Mutating a nanobody against a DUF1579 domain-containing protein

The nanobody covers a face of beta strands and its bordering loops on a DUF1579 domain-containing protein from Hyphomicrobiales. The strands present aromatic and aliphatic side chains among charged ones, while the loops supply acidic groups and methionine. All structures and binding outcomes here come from computation, and none has been measured.

Target sequence: MDGPDHLGEPVGAPMSETRWTTGRGKLGFLNPLLGQWHHEGGAGAERFSCTRTFDKVLGGKYVELIADWSLGAGKTYQEKCLFGADKDGVVRFWSFTSDGKRSEGWLSAAPEIAPDAICFEADMDMGRARQVYWPGPGDAIMWAVESRNKAGWKRFVDHVYRPV

Starting nanobody: QVQLVESGGGLVQAGGSLRLSCAASGFTSNSIATGWYRQAPGKEREFVAAILYYPGLTYYADSVKGRFTISRDNAKNTVYLQMNSLKPEDTAVYYCAVATDSDVRRPSSYGYWGQGTQVTVSS

Modelled complex:
């Protein structure tokens, strides 16, 4: 009896575990992120939101992220990112932002956050950074951005994204 | 190494406006934000506003919310503080600083500080 509460899912297992299922191929580990996700935060003059949309593109050879930020007072910030394998088969990302900058990074791990976390690192002008996604409560996904210092990773952005 | 130069300070009547600039050059590892602090005579240096470089999130002290706006010119590594509806209690030396740690509201998170620019608001 795996589902005693009539929900069709194992009630004892969080919904995020059931949704956090990898697919086939080099990019199958990104399947839990596919879809459209929304976060709102801040208040008053600090109010902001972001919609993150992940899609398979270019014949499934890449996953595309479009991140649309609303930063308040009519200000926006947009990121377009491709995840894929490079010529040597190494999974990485290439990112372009609406401030005219670009960056790239590589697949990494963050088991101290969650064993199935999806993590990418990059060397930025501001130093080493990482973005980490992991299962959130219910059908949400967690997202954090962290910077590396002498003491380890320090989180400076931490959002809960809900499906749209 | 990081060098920070503030400008735009001066004397202004209450209700007026000023725009402060912080020109930054030479970033080190772990530089994640620019903040503005101010210090009135005989008082502790206090947080005014900060902006994260990615994704551009902003933070404000309660005393300035709705009146001050922090922004960044991404092409020039320049951060601005637009100060509107100025009050005599806004009189202080204003410092820009670059954060190297995640708690942008704490002075100890800031590893590099400018020389300061005087703002004086007369009634």
């Amino acid at each position: 009896m795996d589902g005693p509460d009539h929900l069709g899912e194992p009630v004892g297992a969080p919904m995020s575990e059931t949704r956090w299922t990898t697919g086939r191929g080099k990019l199958g580990f990104l399947n839990p992120l596919l879809g459209q996700w929304h976060h709102e935060g801040g208040a008053g003059a600090e109010r902001f939101s972001c919609t993150r949309t992940f899609d398979k593109v270019l014949g499934g050879k890449y996953v595309e992220l479009i991140a649309d930020w609303s930063l308040g007072a009519g200000k926006t910030y947009q990121e377009k990112c491709l995840f894929g394998a490079d010529k040597d088969g190494v999974v990485r990302f290439w990112s372009f932002t609406s401030d005219g900058k670009r960056s790239e990074g590589w697949l990494s791990a963050a088991p101290e956050i969650a064993p199935d976390a999806i993590c990418f690192e990059a060397d930025m002008d501001m130093g080493r950074a990482r973005q980490v996604y992991w299962p959130g409560p219910g059908d949400a996904i967690m997202w954090a951005v962290e910077s590396r210092n002498k003491a380890g990773w320090k989180r400076f952005v931490d959002h809960v994204y809900r499906p749209v | 190494q990081v060098q920070l130069v503030e400008s735009g300070g001066g004397l202004v009547q209450a209700g007026g406006s000023l725009r402060l600039s912080c020109a930054a050059s030479g970033f080190t590892s772990n530089s994640i934000a620019t903040g503005w602090y101010r210090q009135a005579p005989g008082k502790e240096r206090e947080f005014v506003a900060a902006i994260l470089y990615y994704p551009g999130l902003t933070y404000y002290a309660d005393s300035v919310k709705g009146r001050f706006t922090i922004s960044r010119d991404n092409a020039k590594n320049t951060v601005y503080l637009q100060m509107n509806s100025l009050k005599p209690e806004d009189t202080a030396v204003y410092y820009c600083a670059v954060a190297t740690d995640s708690d942008v509201r704490r002075p100890s998170s800031y590893g590099y500080w400018g020389q300061g620019t005087q703002v004086t608001v007369s009634s």

At the start, the binder's CDR2 loop lies against the target's aromatic residues, CDR1 meets target Met126, and CDR3 reaches target Phe156 and Glu46. Each round mutates the incumbent, the best binder so far, and is judged against it.

1. N30S+G56N changes Asn30, which shares a backbone hydrogen bond with target Met126 and rests against target Asn149, and Gly56, which grazes target Leu71. The modelled interaction gets much weaker, and the starting design stays. The variant has no reliable pose. Serine may be too short to reach Asn149, or position 56 may need glycine's small size and flexibility.

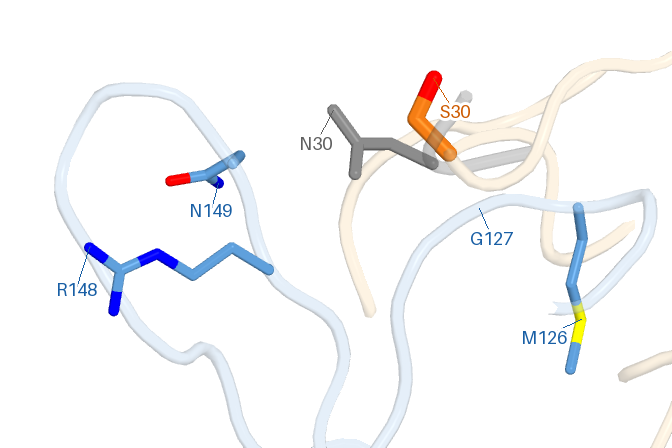
N30S laid onto the earlier pose, with the old side chain gray, the new one orange, and target Met126 and Asn149 blue. Only one of the repeated predictions is pictured each time, with dashes for its possible hydrogen bonds; the discussion ignores those that don't recur across predictions.

2. P55V+D101N replaces Pro55, seated against target Trp69 and Tyr77, and Asp101, at the edge of target Lys154. The variant is expected to be a weaker binder and is dropped. Its placement is uncertain. Proline both stiffens a loop and fits against aromatic faces, which valine may do less well, though removing a negative charge near lysine could also matter.

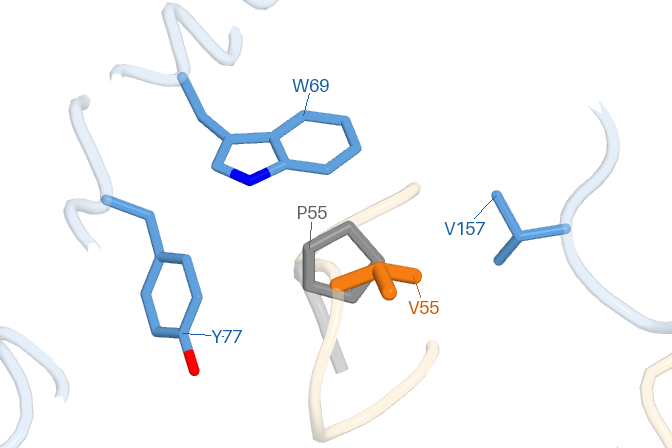
P55V laid onto the earlier pose beside target Trp69, Tyr77 and Val157.

3. S29Y+P55V+S102K combines the same proline mutation with changes to two serines. Ser29 brushes target Met126 and Gly127, while Ser102 hydrogen-bonds to the backbone of target Arg155 and touches target Phe156. The modelled interaction gets weaker, so nothing carries forward. No dependable structure emerges. P55V is a suspect shared with round 2, and a long lysine is unlikely to reproduce serine's short-range hydrogen bond.

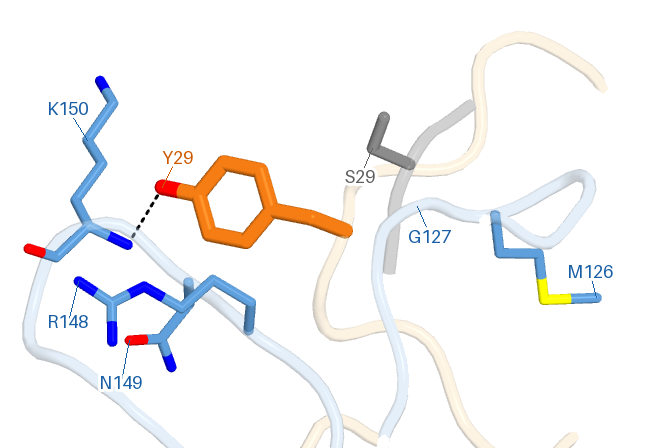
S29Y near target Met126, Gly127 and Asn149.

4. L57E+T58R puts charges in place of Leu57, which contacts target Phe48 and Leu71, and Thr58, which just reaches target Glu46. This is expected to be a weaker binder, and the incumbent stands. The new contacts cannot be assigned, but burying glutamate against nonpolar side chains probably costs more than arginine could recover near Glu46.

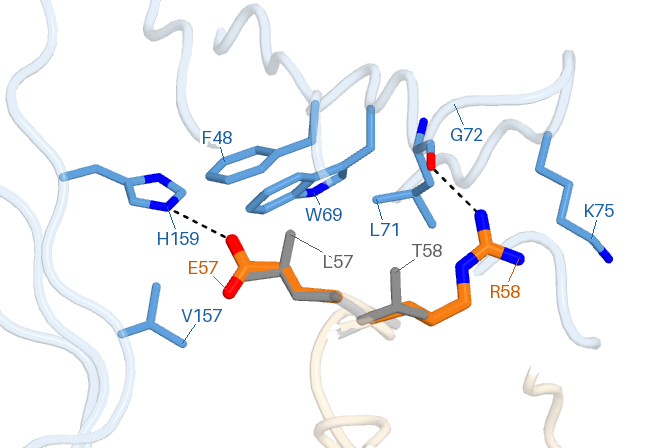
L57E+T58R with target Phe48, Trp69 and Leu71.

5. S29D+L57N+D101R alters Ser29 beside target Met126, Leu57 on target Phe48 and Leu71, and Asp101 near target Lys154. The modelled interaction gets much weaker, and the variant is discarded without a trustworthy pose. Position 57 again turns polar against a greasy surface. Charge repulsion may add to this, as Arg101 would lie near a target lysine and Asp29 near an acidic target loop.

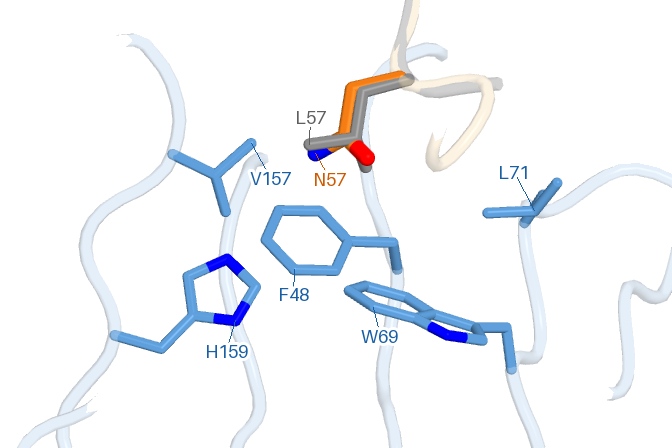
L57N laid onto the earlier pose beside target Phe48, Trp69 and Leu71.

6. S29K+V104L lengthens Ser29, in glancing contact with target Met126 and Gly127, and Val104, which has no steady partner. The result is expected to be a much stronger binder and becomes the incumbent. Lys29 only skims Met126 and Leu104 makes no lasting target contact, so the contacts do not explain the gain. Attraction between lysine and nearby target aspartates is possible, as is an effect of leucine on CDR3's shape.

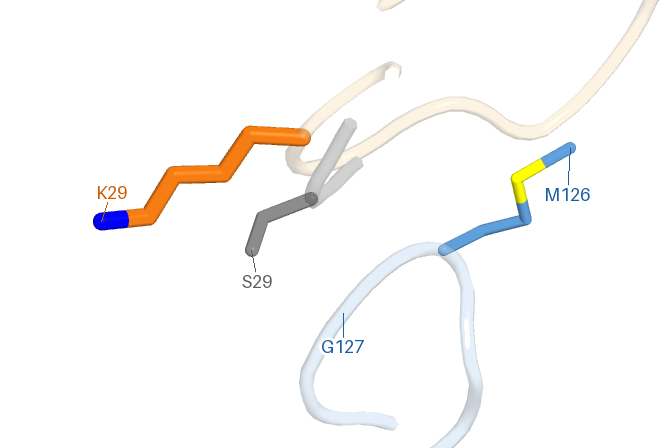
S29K beside target Met126 and Gly127.

7. F27L+Y54S+Y59L removes three aromatic rings. Phe27 leans on target Asp125, and Tyr59 on target Glu46. Tyr54 nestles among target Tyr77, Trp143 and Val145 and hydrogen-bonds to target Glu79. The modelled interaction gets much weaker, leaving the round 6 design in place. The variant cannot be positioned with confidence. Y54S is a likely contributor, since serine can hardly fill tyrosine's space or reach the same glutamate.

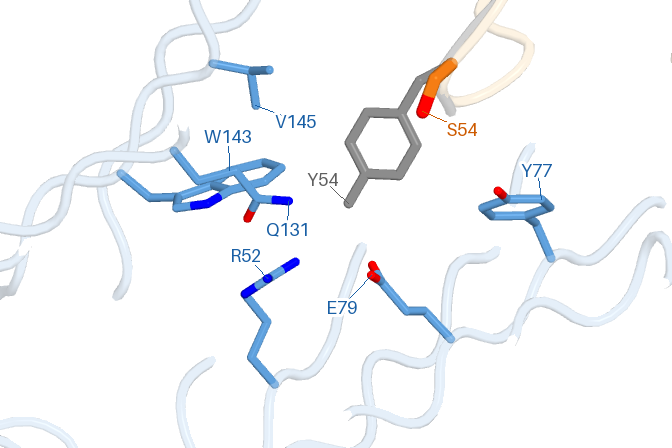
Y54S laid onto the earlier pose among target Tyr77, Glu79, Trp143 and Val145.

8. Y53N+P55L changes Tyr53, which lies against target Met126, and Pro55, on target Trp69 and Tyr77. The pair is expected to make a much weaker binder and is not kept. With no clear pose, the cause is conjecture: asparagine offers methionine little nonpolar surface, and leucine gives up proline's compact, rigid ring.

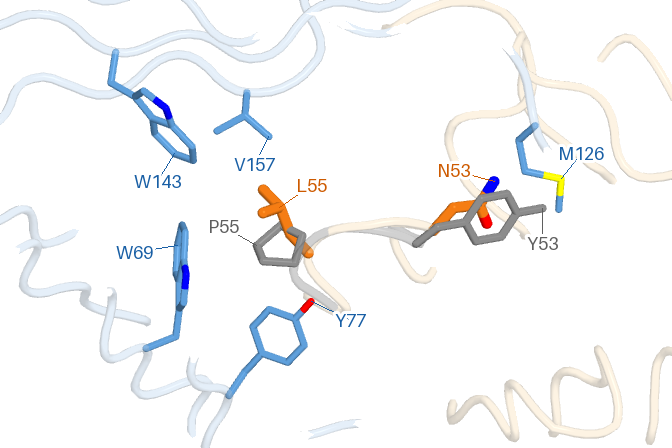
Y53N+P55L laid onto the earlier pose with target Trp69, Tyr77 and Met126.

9. T100I+R105K acts on CDR3, where Thr100 lightly touches target Asn149 and Arg105 forms a salt bridge with target Glu46. The modelled interaction gets stronger, and both mutations join the incumbent. Ile100 has no steady target partner, Lys105 merely grazes Glu46, and binder Asn74 loses contact with target Asp99. These losses do not account for the improvement, although isoleucine might help support the loop internally.

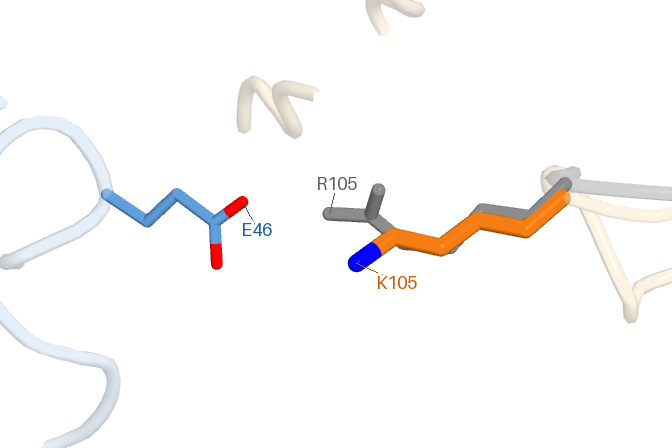
R105K beside target Glu46.

10. F27H+P55F+G56W changes Phe27, now against target Met126, and places large rings at Pro55, on target Trp69 and Tyr77, and Gly56, near target Leu71. The modelled interaction gets much weaker, so the round 9 design remains. No convincing pose is found. An aromatic surface does not necessarily have room for more rings, and these may crowd the site or distort CDR2.

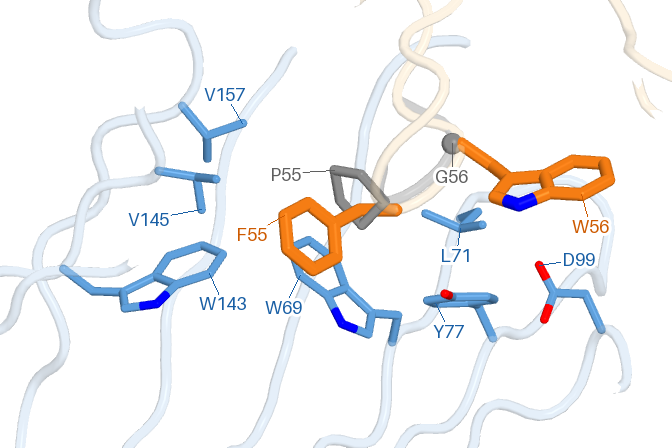
P55F+G56W with target Trp69, Leu71, Tyr77 and Trp143.

11. S31G+Y54W+G56K replaces Ser31 and Gly56, which brush target Met126 and Leu71 respectively, along with Tyr54. That tyrosine sits among target Tyr77, Trp143 and Val145, now hydrogen-bonding to both target Glu79 and Gln131. The variant is expected to be a much weaker binder and is set aside. Its geometry is unresolved, but tryptophan is wider than tyrosine and lacks the hydroxyl, and Gly56 again gains a side chain that may not fit.

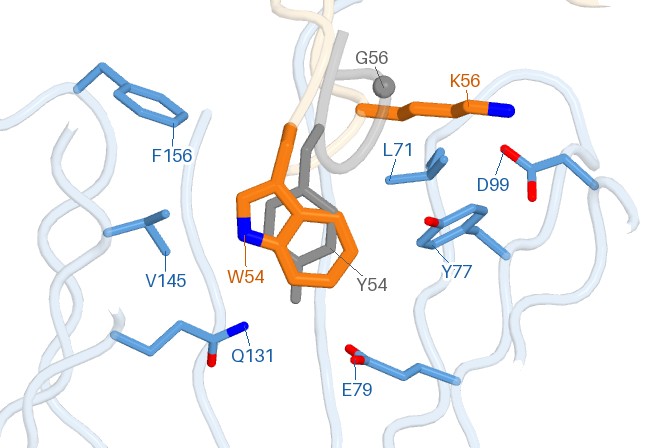
Y54W+G56K laid onto the earlier pose with target Leu71, Tyr77, Glu79 and Gln131.

12. S31V+Y54S revisits Ser31, at the fringe of target Met126, and Tyr54, with its ring contacts and hydrogen bonds. The modelled interaction gets much weaker, and the incumbent is unchanged. Again there is no reliable pose. Rounds 7, 11 and 12 together suggest that position 54 needs a ring with a hydroxyl at its tip, though none mutates it alone.

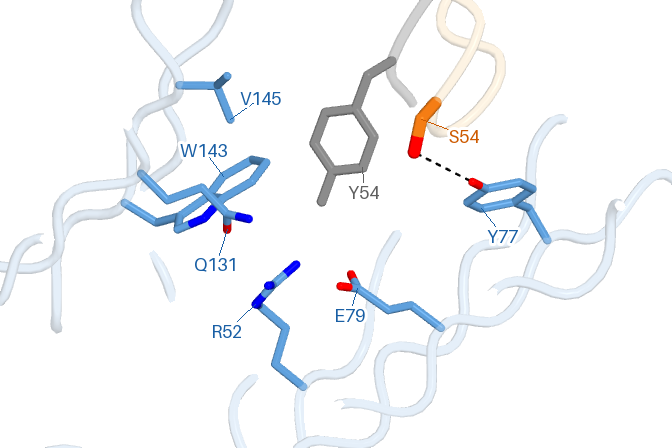
Y54S among target Tyr77, Glu79, Gln131 and Trp143.

13. S31R+S102T+K105R enlarges Ser31, barely in reach of target Met126, and Ser102, on target Phe156, and restores arginine at position 105 near target Glu46. This design is expected to be a stronger binder and takes over as incumbent. Arg31 lies against Met126, Thr102 contacts target Lys154 as well as Phe156, and Arg105 only brushes Glu46. The pose also shifts: binder Thr28 gains backbone and side-chain hydrogen bonds to target Asp125, and binder Lys29 meets target Asp123. In exchange, binder Asn30 releases target Met126 and Asn149, and binder Tyr54 leaves target Val145. Arginine's long stem and threonine's extra methyl probably add useful packing, but their shares cannot be separated.

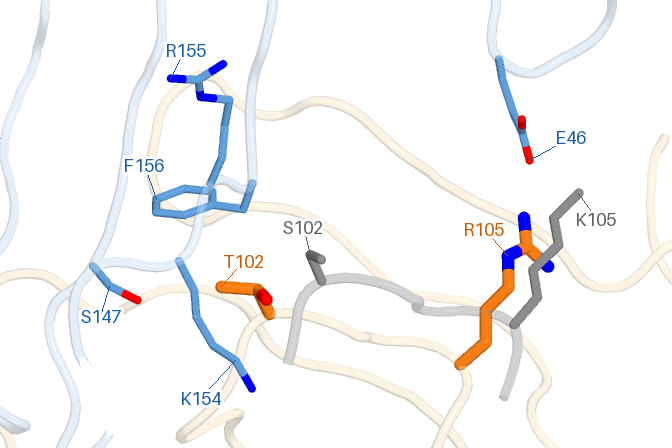
S102T+K105R with target Glu46, Lys154, Arg155 and Phe156.

14. L57Y+V98T changes Leu57, resting on target Phe48, and Val98, in marginal contact with target Met126. The modelled interaction gets much weaker, and neither mutation is retained. The pose is too uncertain to read. Tyrosine may be too bulky or polar at position 57, consistent with a preference for leucine in rounds 4 and 5, or threonine may unsettle the base of CDR3.

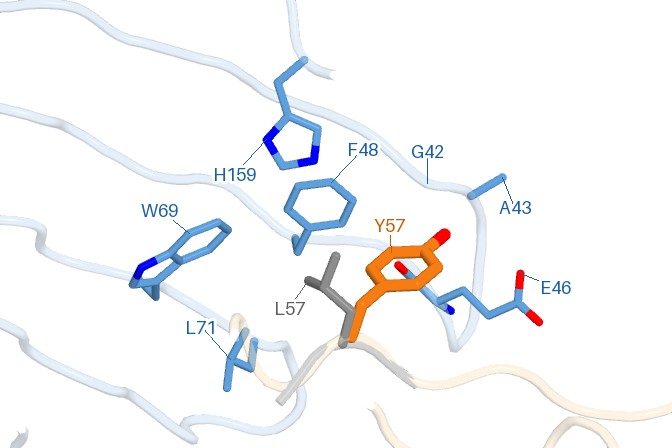
L57Y laid onto the earlier pose near target Glu46, Phe48 and Leu71.

15. R31S+T102S+L104V returns three positions to their starting residues. Arg31 contacts target Met126, Thr102 touches target Lys154 and Phe156, and Leu104 has no steady partner. The variant is expected to be a much weaker binder, so the incumbent holds. Ser31 only grazes Met126, while Ser102 keeps Phe156 and bonds to the backbone of target Arg155. Binder Asn30 and Tyr53 return to Met126, and binder Tyr54 to target Val145, but binder Phe27 and Thr28 lose target Asp125. The recovered contacts seem to be worth less than those surrendered.

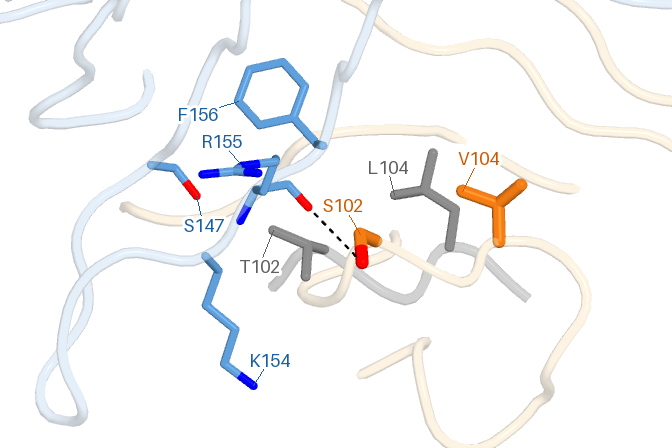
T102S+L104V with target Ser147, Lys154, Arg155 and Phe156.

16. T28V+R31T replaces Thr28, hydrogen-bonded to target Asp125, and Arg31, against target Met126. The modelled interaction gets much weaker, and the variant is dropped. Val28 just reaches Met126, to which binder Thr31 and Asn30 now make backbone hydrogen bonds. Binder Lys29 loses target Asp123, Met124 and Asp125. Elsewhere, binder Tyr59 meets target Glu46, and binder Arg72 nears the like charge of target Lys101. Valine lacks threonine's hydroxyl, which may release Asp125, but round 15 also loses that contact with Thr28 intact, so removing Arg31 may contribute.

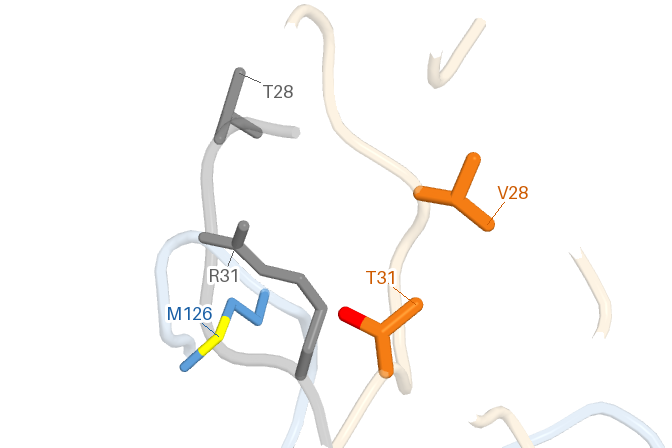
T28V+R31T beside target Met126, with the old binder laid onto the new pose.

The best design overall comes from round 13. It carries S29K+S31R+T100I+S102T+V104L, has a confidently predicted interface, and is expected to be a much stronger binder than the starting nanobody.

Final nanobody: QVQLVESGGGLVQAGGSLRLSCAASGFTKNRIATGWYRQAPGKEREFVAAILYYPGLTYYADSVKGRFTISRDNAKNTVYLQMNSLKPEDTAVYYCAVAIDTDLRRPSSYGYWGQGTQVTVSS

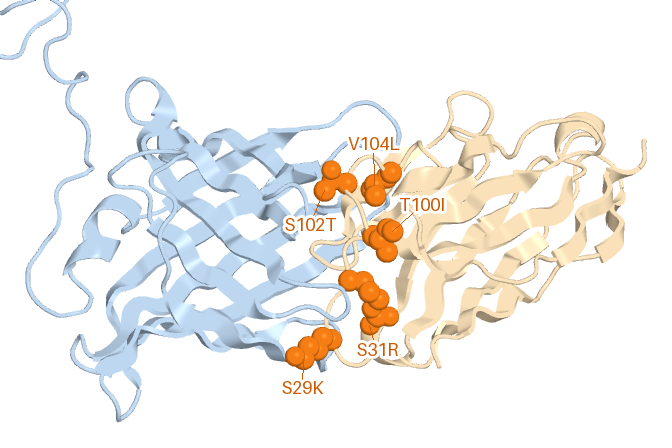
The final complex, with the target pale blue, the binder pale orange, and side chains that differ from the start as orange spheres.

Against this target, the predictions favor keeping CDR2 intact: Tyr54 against target Tyr77 and Trp143 with its hydroxyl on target Glu79, compact Pro55 on target Trp69 and Tyr77, glycine at 56, and nonpolar Leu57 on target Phe48. In CDR1, they favor the hydroxyl of Thr28 for target Asp125, positive Lys29 along target Asp123 to Asp125, and long Arg31 on target Met126. In CDR3, they favor small, branched Thr102 on target Lys154 and Phe156, beside the salt bridge from binder Asp101 to Lys154. Binder Ile100 and Leu104 accompany predicted gains without steady target contacts.

Because mutations always come in groups here, each preference is an inference. On that basis, the predictions favor avoiding a resized Tyr54, added bulk at binder positions 55 and 56, polar or aromatic replacements for Leu57, and changes that pull CDR1 away from target Asp125.